Mutating a nanobody against a SnoaL-like protein

The target was a bacterial SnoaL-like domain-containing protein: MNTLEIANKLVALCKEGKFDEARVLYAPEAVSVEAGGPPGQSREAVGLAAIQAKGEWWTANHEVHSWQVAGPWPHDDRFIVGFKFDVTMKPTKQRFTMEEMALYTVKDGKIVREEFFYSMGQ

The starting nanobody, numbered sequentially along its chain, was: EVQLVESGGGLVQPGRSLTLSCAASGFPVRSYVMGWYRQAPGKQRELVAAIFRSSINYADSVKGRFTISRDNAKNSIYLQMNSLRPEDTALYYCAALWTLSASDTTYWGQGTQVTVSS

A model of the two together, with the target as the first chain:
């Protein structure tokens, strides 16, 4: 699959709430980069197993009420997707909107990098 | 280096008030879920109050009596505790939680003791 085909399939799966299934599009060595994180800890998750574990932690700690997916915006070997989640954080029972953009890089028909962009406040 | 330092605990009579403070260093409090937890003898640690952006949550047992607040300039959070009861007796902890990505990281303070007794 070329970059646009991967981007369209990713967006289609995410629109259906099939975020775990979308990882079939990922290379085993894919890297995930968060916009922020705890001081002294890497913002990178390296490899599909680490990305899966991150997703499992997030799903275990959040209740998703609704979501929206925007895009894709493709260019060459990369594309951007927008995500908006209405969630409750289970440990604190706080409800908030999480809005982020994701930049994906494609190589040899697989996603090899995802990079998230979001604000935590000023 | 991340640090959370609680202060303001003490011995008070039922019906009185107390203000707890938590000074954070090593990260901006505005970027984290900040919370107060407490642990009474023989009990599990429980959430008392949490603040993130404009969202505030309280445990049912403290609603209407306790108020959490945040001062971004002082990098601190506070817990105003009014109408204190003996069952509020506990070790109170300040906590910071990262919510937007997978992390086993909750930063804890050392705790400040609140004792409510006649």
């Amino acid at each position: 699959m070329n970059t646009l085909e991967i981007a369209n399939k990713l967006v289609a799966l995410c629109k259906e709430g099939k975020f775990d299934e979308a990882r079939v599009l990922y290379a085993p060595e894919a890297v995930s980069v968060e916009a922020g994180g705890p001081p002294g800890q890497s913002r990178e998750a390296v490899g599909l197993a680490a990305i899966q574990a991150k997703g499992e932690w997030w799903t275990a700690n959040h209740e998703v009420h609704s979501w929206q997916v925007a895009g894709p915006w493709p260019h060459d070997d990369r594309f951007i997707v927008g995500f908006k989640f209405d969630v409750t954080m289970k440990p604190t029972k706080q409800r908030f909107t999480m809005e982020e953009m994701a930049l994906y890089t494609v190589k040899d028909g697989k996603i090899v990098r995802e990079e998230f962009f979001y604000s935590m406040g000023q | 280096e991340v640090q959370l330092v609680e202060s303001g605990g003490g011995l008070v009579q039922p019906g009185r008030s107390l203000t707890l403070s938590c000074a954070a260093s090593g990260f901006p409090v505005r970027s984290y879920v900040m919370g107060w937890y407490r642990q009474a003898p023989g009990k599990q640690r429980e959430l008392v109050a949490a603040i993130f952006r404009s969202s505030i949550n309280y445990a049912d047992s403290v609603k209407g009596r306790f108020t959490i607040s945040r001062d971004n300039a002082k990098n601190s959070i506070y817990l105003q505790m009014n109408s204190l009861r003996p069952e509020d007796t506990a070790l109170y902890y300040c906590a910071a939680l990262w919510t937007l990505s997978a992390s086993d990281t909750t930063y804890w303070g050392q705790g400040t003791q609140v004792t409510v007794s006649s």

All structures and effects on binding described here came from calculation rather than experiment.

The first variant changed Arg53 to Val in the nanobody's CDR2 and was a poorer predicted binder. Arginine had hydrogen-bonded to the backbone of target Thr97 and Ser119, which a valine side chain cannot do. The variant could not be placed reliably on the target, and the starting sequence remained the working design.

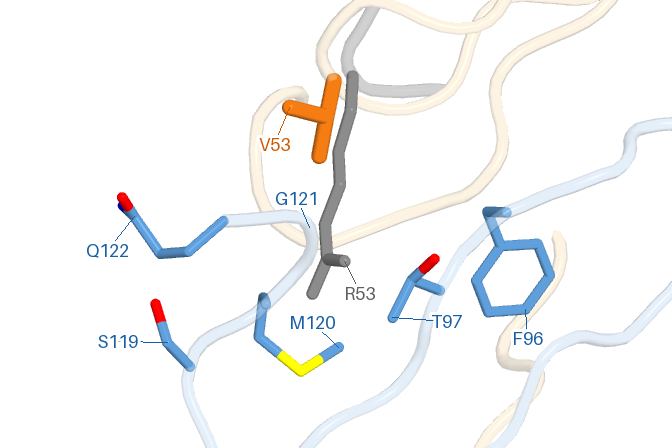
Arg53 to Val near target Thr97 and Ser119, with the old side chain gray, the new one orange and target residues blue. Dashes in these pictures mark polar contacts in a single prediction; the text follows the consensus of the predictions, so the two can differ.

Val33 to Gly, in CDR1, scored below the working design. Valine had rested against target Met89 and Thr92, and the glycine variant had no dependable modelled arrangement. Removing the side chain entirely may have left a gap or loosened the backbone.

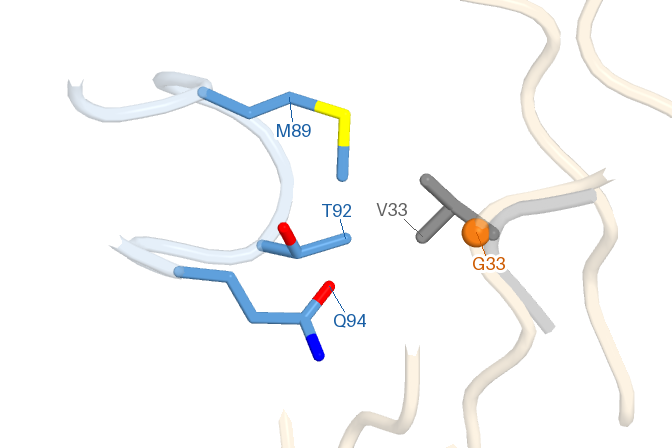
Val33 to Gly beside target Met89, Thr92 and Gln94.

In CDR3, Thr105 to Leu was predicted to impair binding severely. Threonine had touched target Pro38 and hydrogen-bonded to Gln41. The bulkier leucine may not have fitted, but the modelled complex was too uncertain to show this.

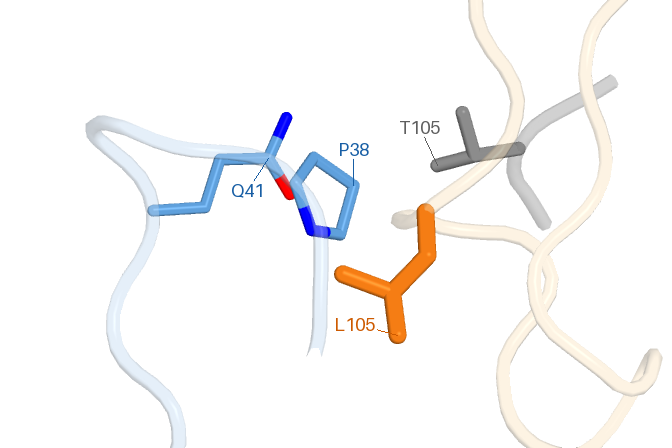
Thr105 to Leu near target Pro38 and Gln41.

Val33 to Ser, in CDR1, came out far ahead in the prediction and was carried into the working design. Serine kept the contact with target Met89, gave up Thr92 and formed a hydrogen bond to Gln94. Elsewhere, binder Leu97 gained contact with target Pro91, while binder Thr105 lost target Pro38. A small hydroxyl-bearing side chain probably suited this spot because it could pair with the glutamine's amide, which neither valine nor glycine offered.

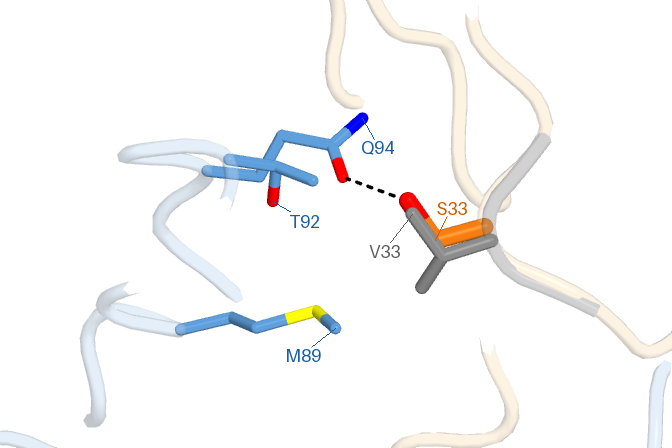
Val33 to Ser with target Met89, Thr92 and Gln94.

Asn57 to Phe, in CDR2, scored level with the new working design and was not kept. Both residues lay against target Lys93, but the ring could not reproduce asparagine's hydrogen bond to the backbone of target Thr92. Either that bond contributed little or the ring's packing made up for it.

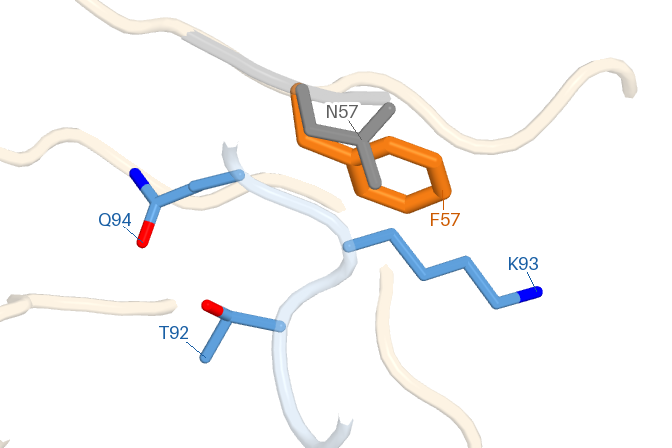
Asn57 to Phe alongside target Thr92, Lys93 and Gln94.

The calculation strongly disfavored Phe52 to Ser, also in CDR2. Phenylalanine had packed against target Phe96, and no trustworthy placement emerged for the variant. A small polar side chain probably could not replace the nonpolar contact between two aromatic residues.

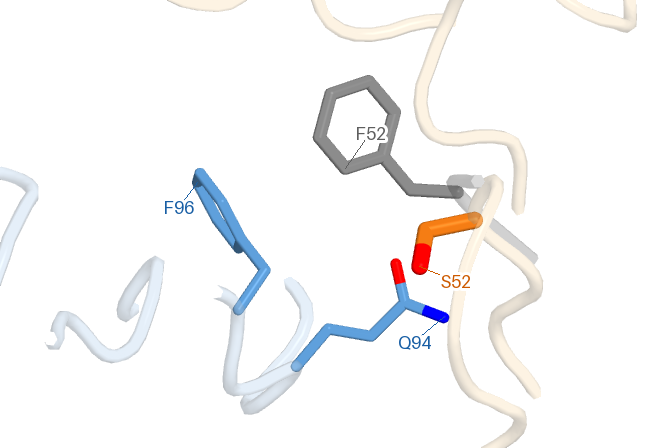
Phe52 to Ser near target Gln94 and Phe96.

Leu100 to Phe, in CDR3, left predicted binding about the same, so leucine stayed. Both side chains met target Met98, Tyr118 and Met120, suggesting that this hydrophobic patch accepted either shape. Binder Thr99 lost contact with target Phe96, and binder Ser103 lost its backbone hydrogen bond to target Trp57, with no evident net cost.

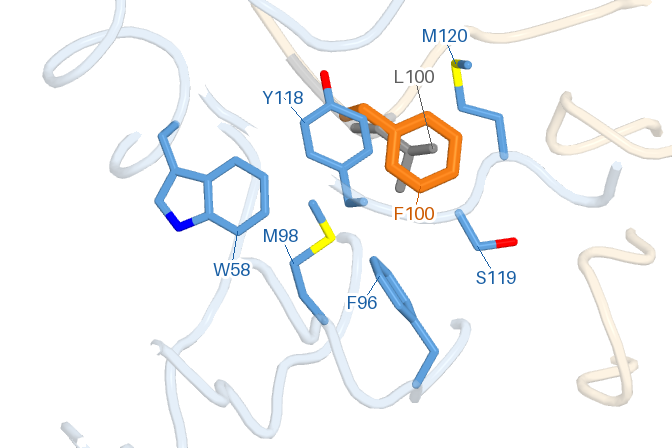
Leu100 to Phe among target Met98, Tyr118 and Met120.

Changing Asp104 to Gln in CDR3 gave a poorer predicted binder. Aspartate had made no consistent contact with the target, whereas glutamine reached target Trp57 and binder Thr105 regained target Pro38. These added contacts did not explain the result.

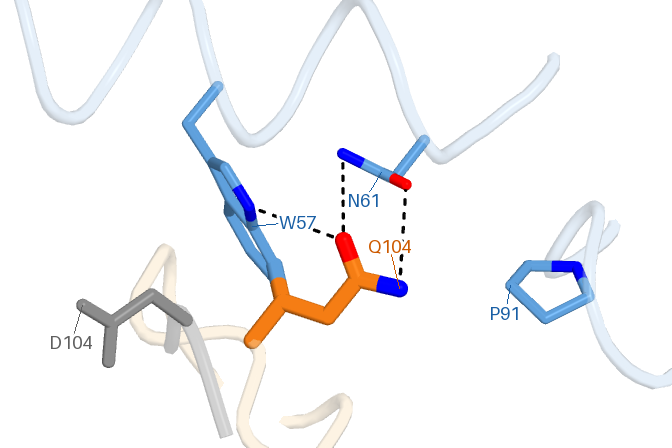
Asp104 to Gln near target Trp57, Asn61 and Pro91, with the earlier binder superimposed on the new pose.

Arg53 to Gln, in CDR2, came out behind the working design. Arginine's hydrogen bonds to the backbone of target Thr97 and Ser119 gave way to glancing contacts. Among other shifts, the bonds from binder Ser31 to target Met120 and from binder Ser103 to target Trp57 disappeared. Since valine had also scored lower, arginine's long reach and multiple hydrogen-bond donors seemed to matter more than polarity alone.

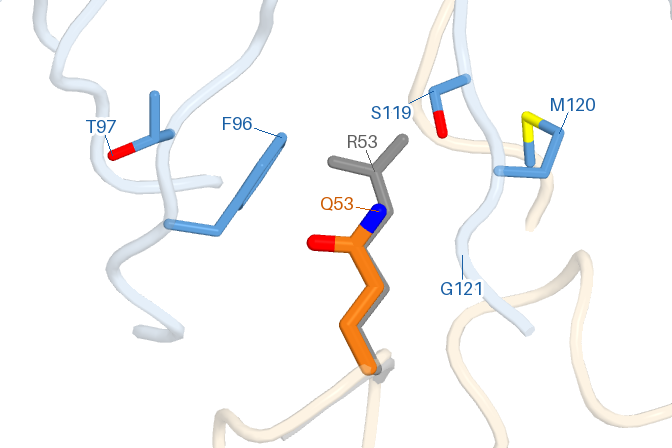
Arg53 to Gln near target Thr97, Ser119 and Met120.

The CDR3 mutation Trp98 to Leu scored far below the working design. Tryptophan had spread across target Gly36, Gly37, Pro38 and Met120, while leucine reached only Pro38. Neighboring binder Thr99 also lost its hydrogen bonds to target His62 and its contact with Phe96. Glycines leave the backbone exposed, and the broad indole probably covered this surface while helping to position CDR3.

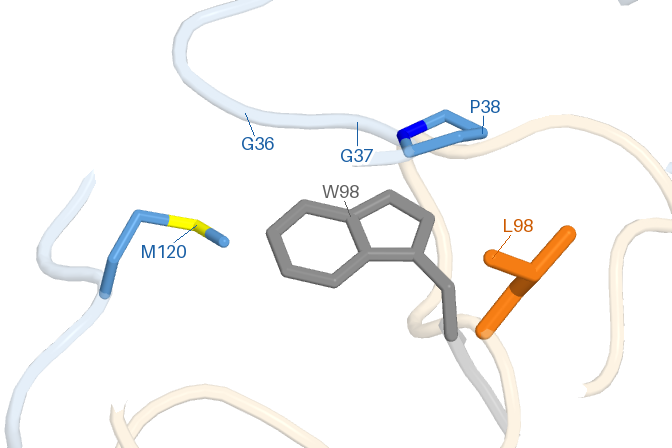
Trp98 to Leu beside target Gly36, Gly37, Pro38 and Met120.

Thr99 to Gly, in CDR3, made little difference to the prediction and was not adopted. The backbone hydrogen bond to target His62 survived, while the side-chain bond to it and the packing against target Met89 and Phe96 were lost. Binder Phe52 picked up target Met89 and binder Leu100 picked up target Phe96, which may have compensated.

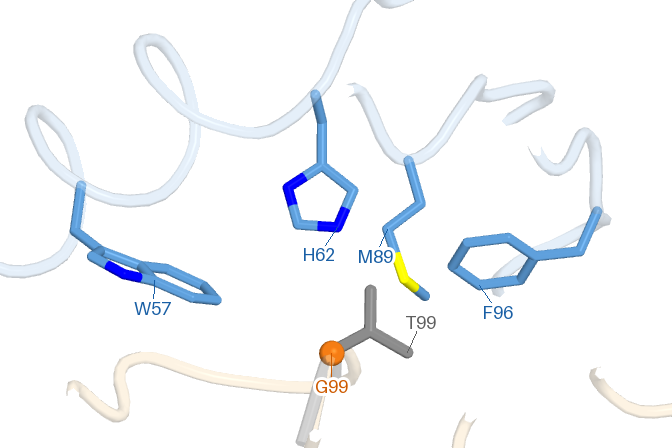
Thr99 to Gly with target His62, Met89 and Phe96.

The calculation was similarly indifferent to Thr105 to Val in CDR3, and threonine was retained. In the working design threonine now only grazed target Gln41, as did valine, although the variant lost the contact between binder Leu97 and target Pro91. Valine's resemblance to threonine in shape may explain why it was tolerated, though leucine had been tried in a different background.

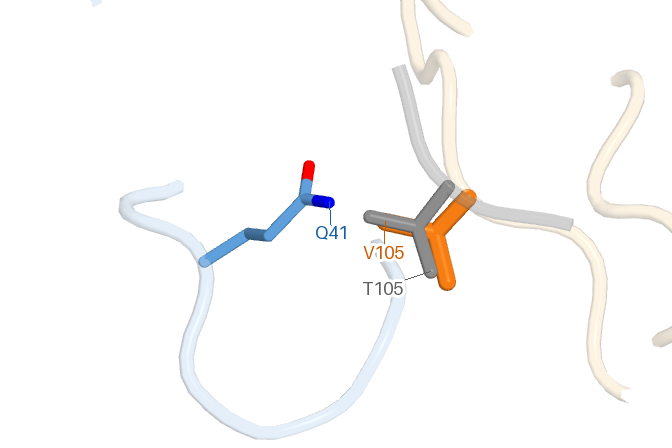
Thr105 to Val next to target Gln41.

Tyr107 to Phe, at the end of CDR3, made a much poorer predicted binder. Tyrosine had lain against target Pro38 and Pro39, but phenylalanine kept only Pro39. Binder Thr99 lost its side-chain hydrogen bond to target His62, and binder Ser103 its backbone bond to target Trp57, although binder Tyr32 and Ser55 gained contacts. The tyrosine hydroxyl had no steady hydrogen bond to the target in the working design, so it may have helped indirectly by seating the ring and loop.

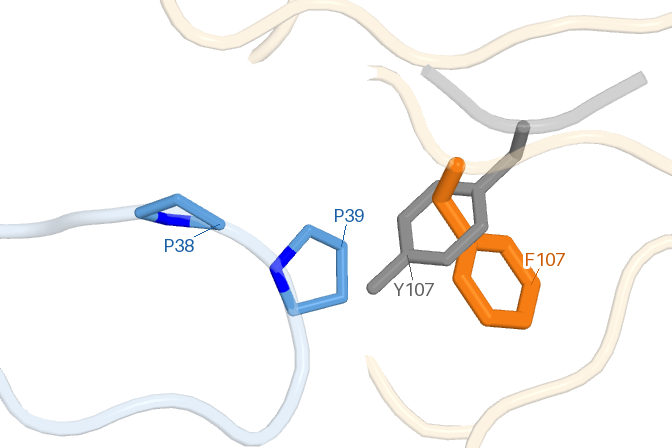
Tyr107 to Phe beside target Pro38 and Pro39.

Thr99 to Met, in CDR3, was predicted to improve binding greatly and joined Ser33 in the working design. Methionine kept the backbone hydrogen bond to target His62 and the contact with Met89, and it also reached target Trp57, Asn61 and Pro91. It gave up threonine's side-chain bond to His62 and contact with Phe96. Binder Phe52 and Leu100 gained the same contacts as in the neutral glycine variant, so the benefit more likely came from the long, flexible side chain filling a largely nonpolar space.

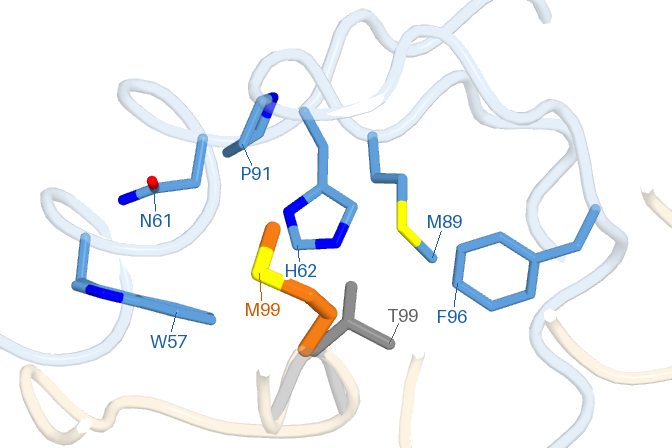
Thr99 to Met among target Trp57, Asn61, His62, Met89 and Pro91.

Against this working design, Leu100 to Trp in CDR3 was disfavored by the calculation. Tryptophan touched target Phe96, Met98, Tyr118 and Met120, just as leucine had. However, binder Arg30 stopped packing against target Gly121, binder Ser33 lost target Met89, and binder Arg53 lost its bond to target Ser119. The patch had tolerated phenylalanine, but the larger indole may have pushed other parts of the interface apart.

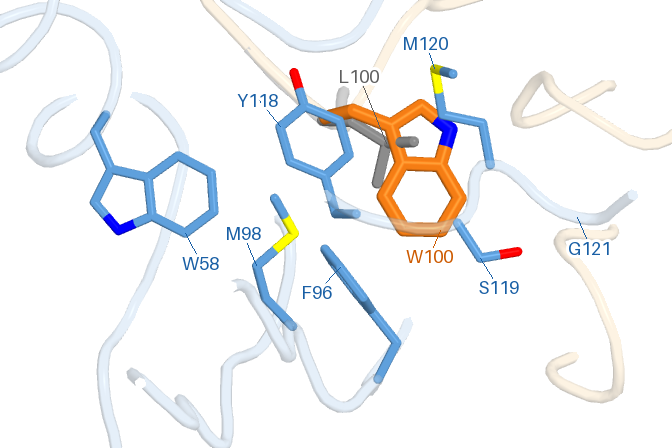
Leu100 to Trp with target Phe96, Met98, Tyr118 and Met120.

Arg30 to Tyr, in CDR1, scored on a par with the working design and was not kept. Arginine had touched target Gly121 and hydrogen-bonded to its backbone, whereas tyrosine lay along target Met120, Gly121 and Gln122. Broader packing apparently balanced the lost bond.

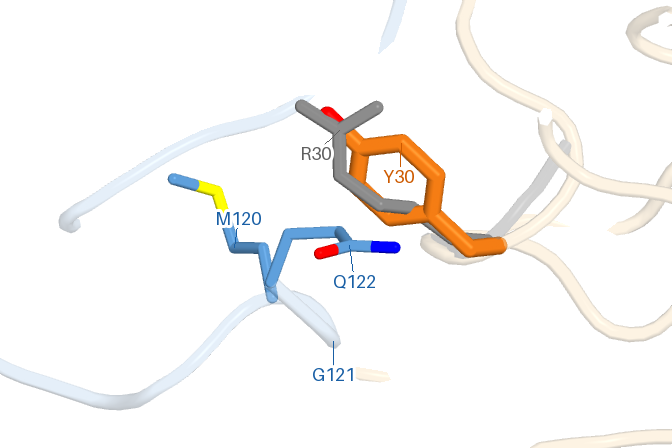
Arg30 to Tyr alongside target Met120, Gly121 and Gln122.

The best design overall carried Val33 to Ser and Thr99 to Met. It was a far better predicted binder than the starting nanobody, and its interface was modelled with confidence.

Its sequence was: EVQLVESGGGLVQPGRSLTLSCAASGFPVRSYSMGWYRQAPGKQRELVAAIFRSSINYADSVKGRFTISRDNAKNSIYLQMNSLRPEDTALYYCAALWMLSASDTTYWGQGTQVTVSS

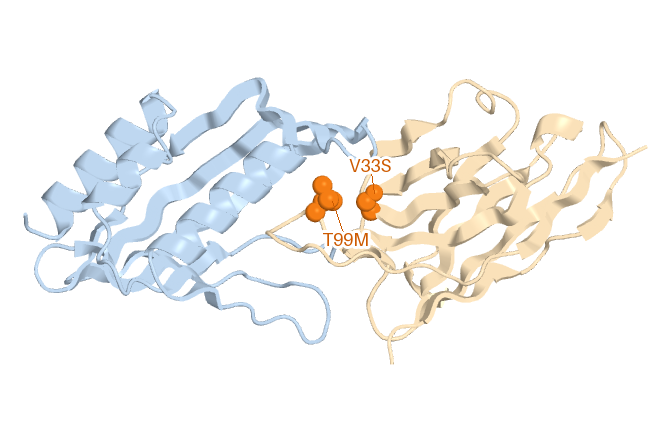
The whole final complex, with the target pale blue, the binder pale orange and the side chains of binder Ser33 and Met99 as orange spheres.

Against this target, the predictions favored a binder with well-fitted nonpolar side chains, mostly in CDR3. Binder Trp98 supplied a broad ring for the target's glycine and proline loop, and binder Tyr107 covered target Pro38 and Pro39. A long, flexible methionine at binder position 99 reached target Trp57 and Pro91, while leucine or phenylalanine at position 100 suited the patch around target Tyr118. In CDR2, Phe52 provided an aromatic partner for target Phe96. The favored polar residues were a small serine at binder position 33, bonding to target Gln94, and a long arginine at position 53, bonding to the target's backbone.

The predictions argued against shrinking binder Phe52, Arg53 or Trp98, removing the side chain at position 33 or the hydroxyl of Tyr107, and replacing Asp104 with glutamine. They also disfavored the bulk of tryptophan at position 100 and leucine at position 105. Binder positions 30 and 57 accepted aromatic replacements without predicted gain.